Researcher: The target is a copper amine oxidase-like N-terminal domain-containing protein from Brevibacillus: MSVTVDNKKLVQQVFAENDVTYVTLRELADILGVTIQWDDSTQTATLIQDNYNTLKIPVGGDRFVLNGQPIPVPAKAKLYNNTILVVPLRDVAEMLECHVFFAQNRGKKSIIVVPPAFEPQQP

The starting nanobody is: QLQLVESGGGLVQAGGSMRLSCAASRNIDYYVVGWHRQAPGKQRELVAKIVSRFPLYADSVKGRFTISRDNTKNTVYLQMNSLKVEDTAVYYCAARRLGGNRYYWGQGTQVTVSS

Folding the sequences together gives this model.
């Protein structure tokens, strides 16, 4: 299977489990230009998407927190080999306002993620 | 071009309920849709939006307002319960295409909450 984000193919951890595609959070965030902060005491990554969205992703948690609002997630963020944070691609990308396309061609699955283009907009 | 038309506004007593509708001129499946409001003398502020399937609310309306959409009718709704005088404003429907940056706005509908 392949995953492309903003026309760049992901080359780090990319795998599927129970119909959920996992990707390395660092690689996803780097391509999207999203800042990552890590809180070791809560085992939580915080993604800061400029001044538009803030997404908290606790390892092993059954909720992510989008702009201060808890959202139940069926697939949990986890540590691959105890060191690499991997996340459910569709939920994370969609919470960051990306458009996610799925395709399958001759048994090969492809996922294409199109990031948002924000203009200045005051709440 | 996307056109948005709001309806459902009017006069309501505090503690009451009201439902706003926003009819879109085309399919809105791939839009971030939402409601903003502007009270007299204040800046327009976000009330609620749906990001993909995830509704988000301003703190001032959490637990009282519910945003939803019916993509088969190209319509966005705002159910407003436990209304307060402070909710008095012109309410605007807004939409922005995922992966885009242009906002489309409706003309607005007046909501007046009397004590």
């Amino acid at each position: 299977m392949s995953v492309t984000v903003d026309n760049k193919k992901l080359v780090q951890q990319v795998f599927a489990e129970n119909d959920v595609t996992y990707v390395t959070l660092r690689e996803l965030a780097d391509i999207l230009g999203v800042t990552i902060q890590w809180d070791d005491s809560t085992q939580t990554a915080t993604l800061i998407q400029d001044n538009y969205n803030t997404l908290k992703i606790p390892v092993g948690g059954d909720r992510f927190v989008l702009n201060g609002q808890p959202i139940p997630v069926p697939a949990k963020a986890k540590l691959y080999n105890n060191t690499i944070l991997v996340v459910p691609l569709r939920d994370v990308a969609e919470m960051l306002e990306c458009h996610v396309f799925f395709a399958q061609n001759r048994g090969k699955k492809s996922i294409i993620v199109v990031p948002p283009a924000f203009e200045p907009q005051q709440p | 071009q996307l056109q948005l038309v709001e309806s459902g506004g009017g006069l309501v007593q505090a503690g009451g309920s009201m439902r706003l509708s926003c009819a879109a001129s085309r399919n809105i499946d791939y839009y971030v849709v939402g409601w903003h409001r502007q009270a007299p003398g204040k800046q327009r502020e976000l009330v609620a939006k749906i990001v993909s399937r995830f509704p988000l609310y301003a703190d001032s309306v959490k637990g009282r307002f519910t945003i939803s959409r019916d993509n088969t009718k190209n319509t966005v709704y705002l159910q407003m319960n436990s209304l307060k005088v402070e909710d008095t404003a012109v309410y605007y429907c807004a939409a922005r295409r995922l992966g885009g940056n242009r906002y489309y706005w409706g003309q607005g509908t007046q909501v007046t909450v009397s004590s």

Modeller: All structures and outcomes here are computed predictions of the interface, with no experiment behind them.

Researcher: Numbering each chain sequentially, how does the binder fare with V32H in CDR1 and G99I in CDR3?

Modeller: It comes out behind the starting design in the prediction. Binder V32 and G99 only graze target E97, with G99 also near target P115 to A117. The mutant cannot be placed reliably, perhaps because one or both larger side chains lack room. The starting design remains the parent.

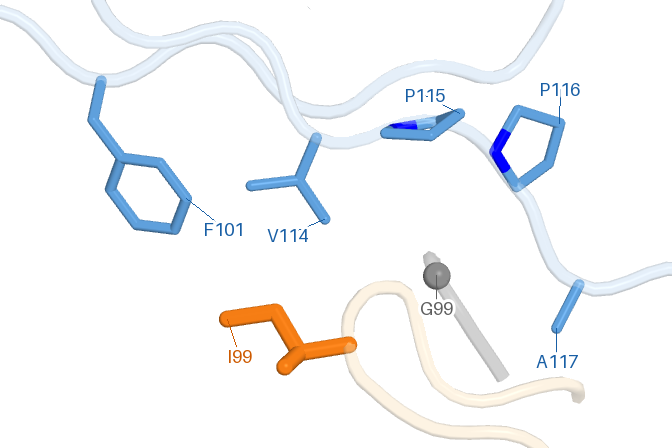
G99I beside target F101 and V114 to A117, with the old residue gray, the new one orange and the target blue. Each close-up shows one of several predicted models, with close polar atoms joined by dashes; the text follows the consensus of the predictions, so the two can differ.

Researcher: What about R53V in CDR2 with Y103F in CDR3?

Modeller: That mutant falls far behind, with no dependable predicted pose. Binder R53 forms salt bridges with D91 and E94 on a target helix, which valine cannot do. Binder Y103 only brushes target Q121, so losing the arginine is the likelier cause.

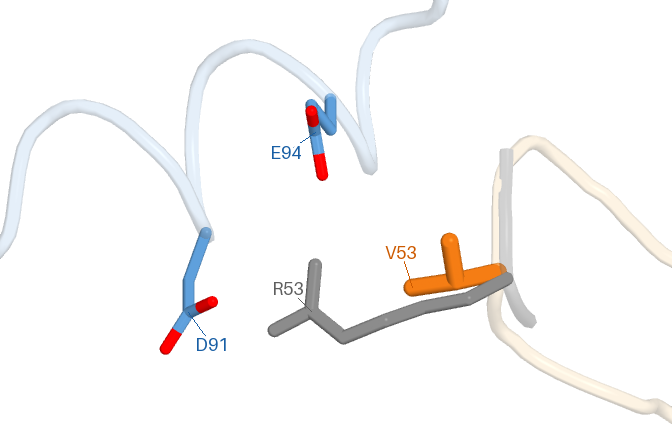
R53V with target D91 and E94.

Researcher: And R53A with R96F in CDR3?

Modeller: The prediction puts it far behind and settles on no pose. Binder R96 pairs with target E97 and rests against target F118. Removing both arginines probably leaves three acidic target residues short of positive partners.

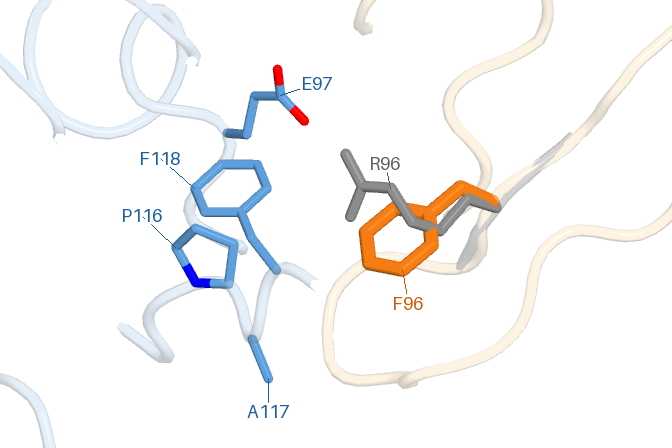
R96F overlaid on the parent's pose, near target E97 and P116 to F118.

Researcher: What do D29G in CDR1 and L98Y in CDR3 do?

Modeller: This mutant comes out far ahead in the prediction and becomes the parent. Where binder L98 lay against target E97, the broader tyrosine ring covers target E97, H99 and P116. Binder D29 had no lasting contact, and the glycine just reaches target H99.

The pose also shifts. Binder R96 now rests on target Y52, and the binder's G99 backbone hydrogen-bonds to target Y52 and E97. In exchange, binder K49 and V51 give up a salt bridge and packing with target E97, and binder S52 loses its hydrogen bond to target E94. The ring may seat CDR3 better, and dropping an aspartate may suit an acidic surface, but neither substitution is tested alone.

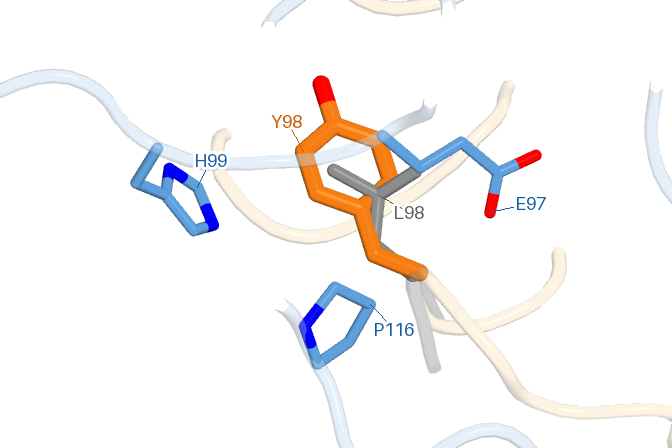
L98Y with target E97, H99 and P116, the two binders overlaid.

Researcher: On that parent, how do L56F in CDR2 and N101D in CDR3 perform?

Modeller: They come out behind. Phenylalanine keeps the leucine's contacts with target L66 and Q69 and adds I71. However, binder N101 hydrogen-bonded to target E119 and the P120 backbone, whereas aspartate holds no stable contact, possibly because E119 repels it. Binder G99 also loses its backbone bond to target E119, and binder Y98 leaves target P116.

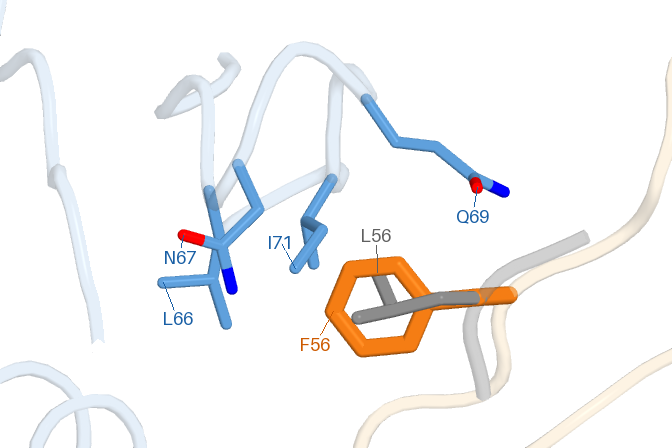
L56F among target L66, N67, Q69 and I71.

Researcher: What happens with Y57W in CDR2 and R96Y?

Modeller: The mutant lands far behind in the prediction, and its placement is uncertain. In the parent, binder Y57 makes a backbone hydrogen bond to target Q69, which tryptophan could in principle keep. Tyrosine cannot replace the salt bridge from binder R96 to target E97, a plausible cost.

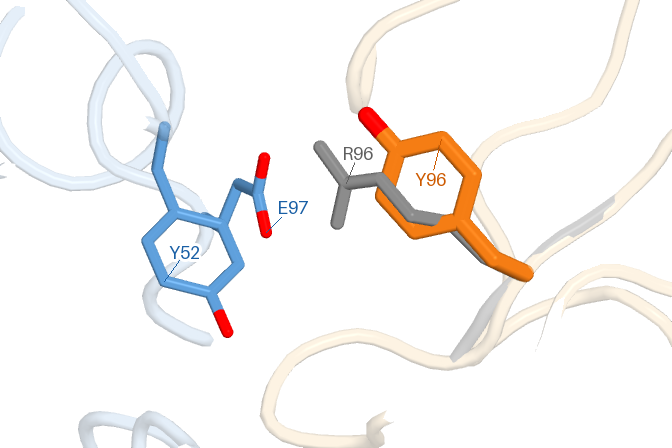
R96Y overlaid on the parent's pose, beside target Y52 and E97.

Researcher: And V32S with N101P?

Modeller: Far behind, without a trustworthy pose. Binder V32 has only a glancing contact with target E97, while binder N101 makes a backbone hydrogen bond to target E119. Proline lacks an amide hydrogen and restricts the backbone, so it may disrupt this pairing of loops.

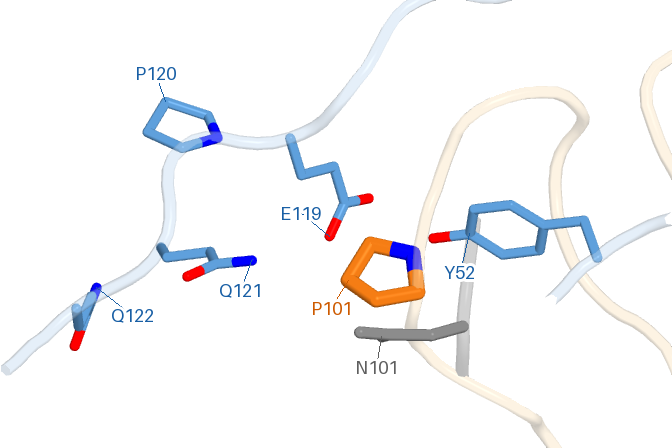
N101P with target Y52 and E119 to Q122.

Researcher: Suppose R96H is combined with Y98L, restoring the leucine?

Modeller: That comes out far behind the parent. Histidine hydrogen-bonds to target E97 but gives up the arginine's salt bridge and its packing on target Y52. Leucine reaches target E97 and H99 but misses P116. Binder G99 and N101 also lose backbone bonds, suggesting that these CDR3 side chains help hold the neighbouring main chain in place.

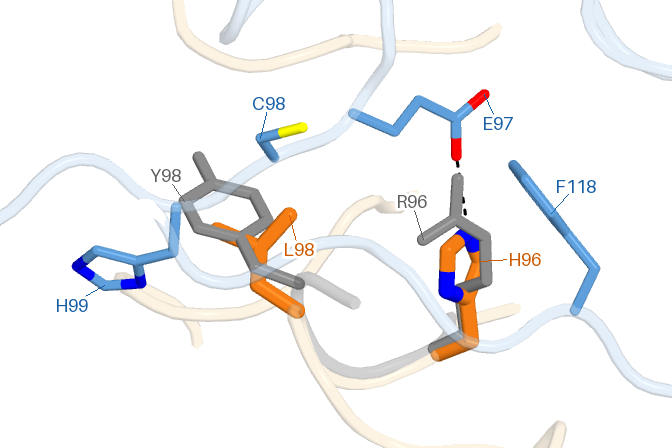
Y98L and R96H with target E97, C98, H99 and F118, the two binders overlaid.

Researcher: How about Y30T in CDR1 and S52N in CDR2?

Modeller: The prediction places this pair behind. Asparagine stays against target E94, as the serine did, and adds hydrogen bonds to the target backbone at E94 and C98. The short threonine, though, loses the tyrosine's contact with target H99, which may outweigh those gains.

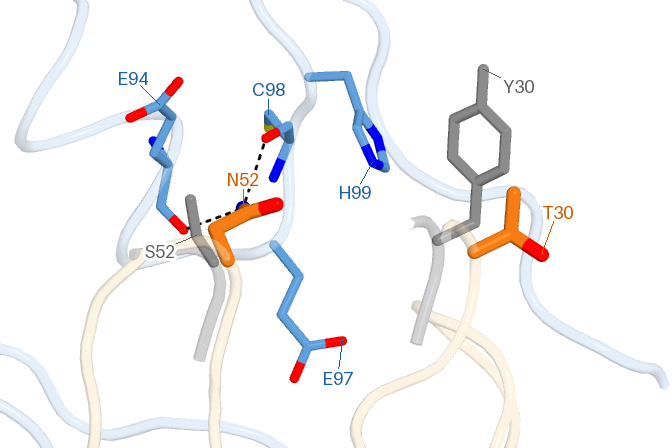
S52N and Y30T near target E94, E97, C98 and H99.

Researcher: What of V32T with P55I in CDR2?

Modeller: It finishes far behind. Threonine gains a hydrogen bond to target E97, while isoleucine loses the proline's light touch on target Q69 and I71. Some new packing appears elsewhere, but the backbone bonds from binder Y57 to target Q69 and binder G99 to target Y52 disappear, as does binder Y98's contact with target P116. The proline may help shape CDR2, though either substitution could be responsible.

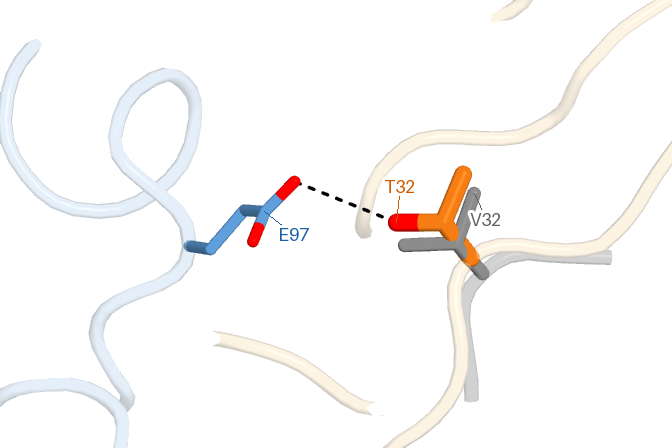
V32T beside target E97.

Researcher: And F54A in CDR2 together with G99I?

Modeller: This mutant comes out far behind, with no convincing pose. Binder F54 lies across target I71, E94 and M95, a patch alanine is too small to cover. Binder G99 makes backbone bonds to target Y52, E97 and E119, a close approach that a branched side chain would probably obstruct.

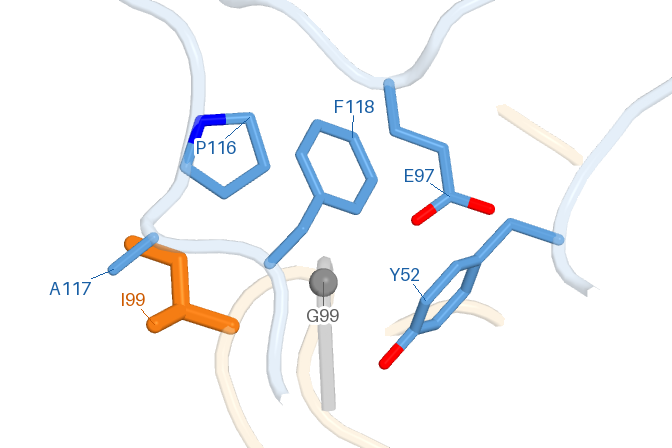
G99I overlaid on the parent's pose, near target Y52, E97 and P116 to F118.

Researcher: Where does F54N with Y57W stand?

Modeller: Far behind in the prediction, and again the pose is unresolved. A small polar asparagine seems a poor match for hydrophobic target I71 and M95. The bulky tryptophan might also disturb the backbone bond to target Q69.

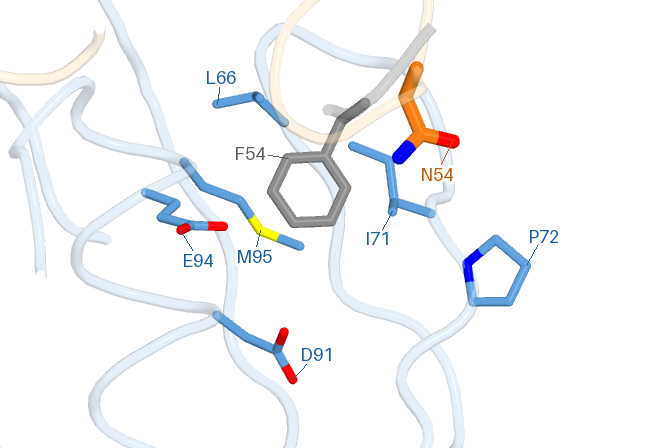
F54N among target L66, I71, P72, D91, E94 and M95.

Researcher: What follows from Y30R and R96K?

Modeller: The mutant drops far behind. The new arginine keeps the packing on target H99 and adds a hydrogen bond to it, and binder V51 and L56 gain packing on target L66 and I71. Lysine retains the salt bridge to target E97 but loses target Y52. That loss may matter, but the contacts do not fully explain so large a drop.

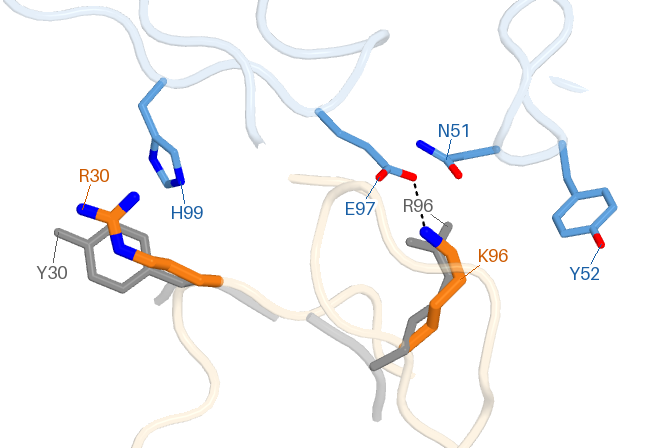
R96K and Y30R with target N51, Y52, E97 and H99.

Researcher: How does S52D with Y57F do?

Modeller: It comes out far behind and has no reliable placement. Binder S52 sits against target E94, so an aspartate there would probably be repelled. Phenylalanine removes only the tyrosine's hydroxyl and need not break the backbone bond to target Q69, although its effect is not isolated.

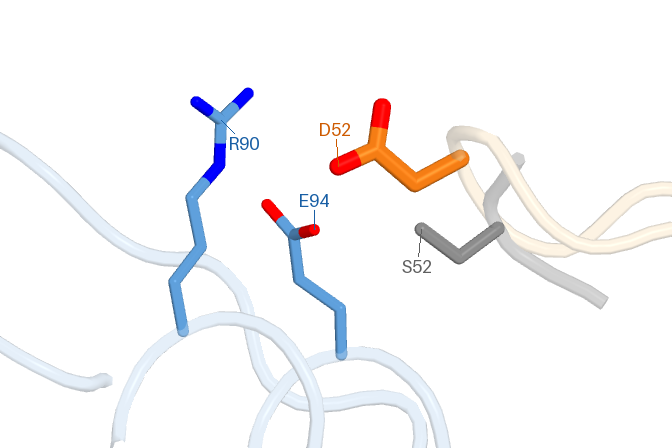
S52D near target R90 and E94.

Researcher: And Y57S paired with R96K?

Modeller: The prediction leaves it far behind, with no clear pose. Lysine may again lose the contact with target Y52, and serine removes a ring that could steady the binder's backbone against target Q69.

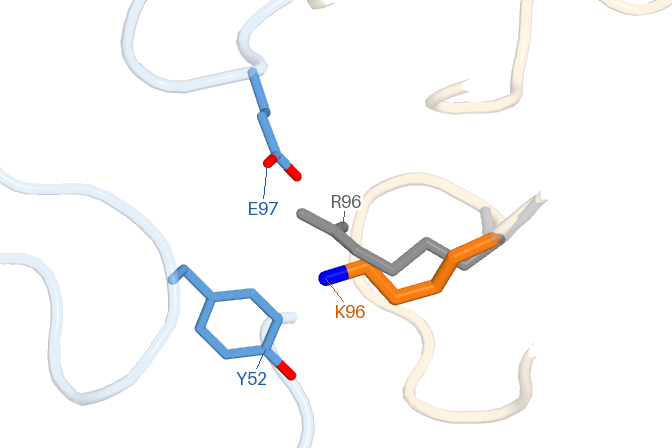
R96K overlaid on the parent's pose, beside target Y52 and E97.

Researcher: What about the neighbouring substitutions R53K and F54Y?

Modeller: Together they come out far behind. Lysine keeps the charge but neither salt bridge to target D91 and E94. Tyrosine retains target I71 while losing E94 and M95. The binder shifts, and its K49 engages target N53 and E97, but contacts from binder Y30, Y57 and R96 are lost. This helix seems to need particular side-chain shapes as well as charge and aromatic character.

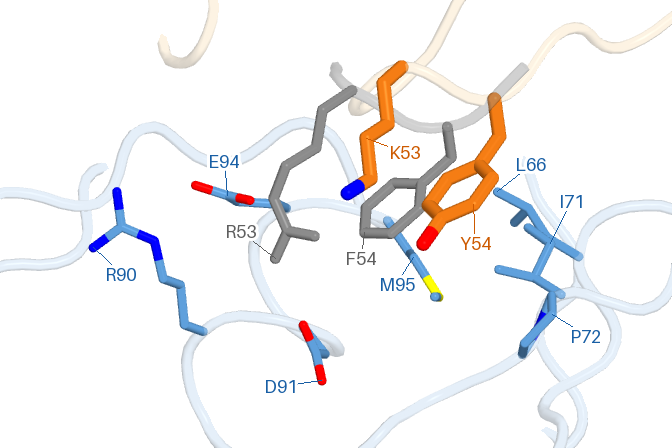
F54Y and R53K with target I71, R90, D91, E94 and M95.

Researcher: How do Y30H in CDR1 and V51I in CDR2 fare?

Modeller: They come out far ahead in the prediction, and both are kept. Histidine preserves ring packing on target H99 and adds a hydrogen bond to it. Isoleucine, like valine, lightly touches target N53, L66, E94, M95 and E97, and now reaches N67 too. A polar ring and slightly fuller packing could both help, but these modest changes do not show which drives the gain.

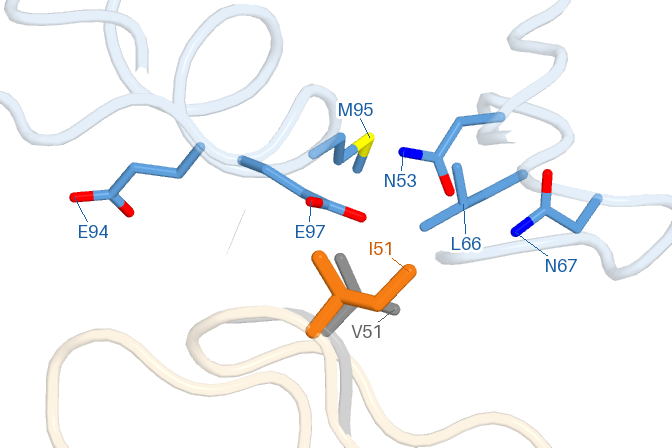
V51I among target N53, L66, N67, E94, M95 and E97.

Researcher: Which design is best overall?

Modeller: The one carrying D29G, Y30H, V51I and L98Y, far ahead of the start and with a confidently predicted interface: QLQLVESGGGLVQAGGSMRLSCAASRNIGHYVVGWHRQAPGKQRELVAKIISRFPLYADSVKGRFTISRDNTKNTVYLQMNSLKVEDTAVYYCAARRYGGNRYYWGQGTQVTVSS

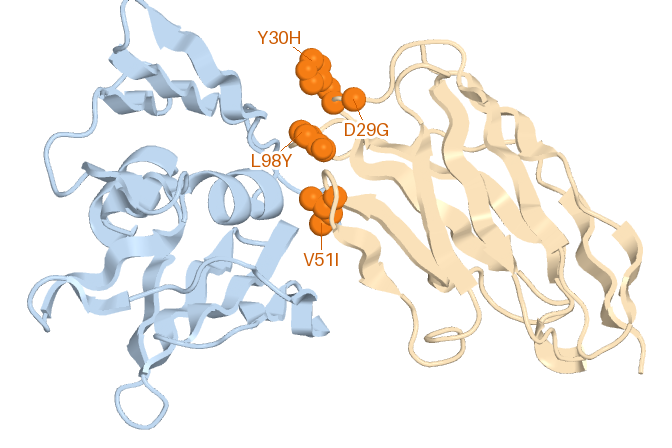
The whole final complex, with the target pale blue, the binder pale orange and side chains that differ from the start as orange spheres.

Researcher: What does this target want from a binder?

Modeller: The predictions favor arginines at binder positions 53 and 96. The first bridges target D91 and E94 despite the nearby positive R90, and the second pairs with target E97 while resting on Y52. They also favor hydrophobic binder F54 and L56 over target I71, M95 and L66, beside the backbone bond from binder Y57 to target Q69. Around target H99 they prefer rings, as in binder H30 and Y98. Binder G99 and N101, one tiny and one neutral and polar, bond closely with the target loop at E119.

Since the substitutions come in pairs, individual preferences remain inferences. Still, the predictions argue against acidic residues facing target E94 or E119, bulk at binder 99, proline at binder 101, and even conservative replacement of binder R53, F54 or R96. They favor added contacts only where the salt bridges of those two arginines and the backbone hydrogen bonds survive.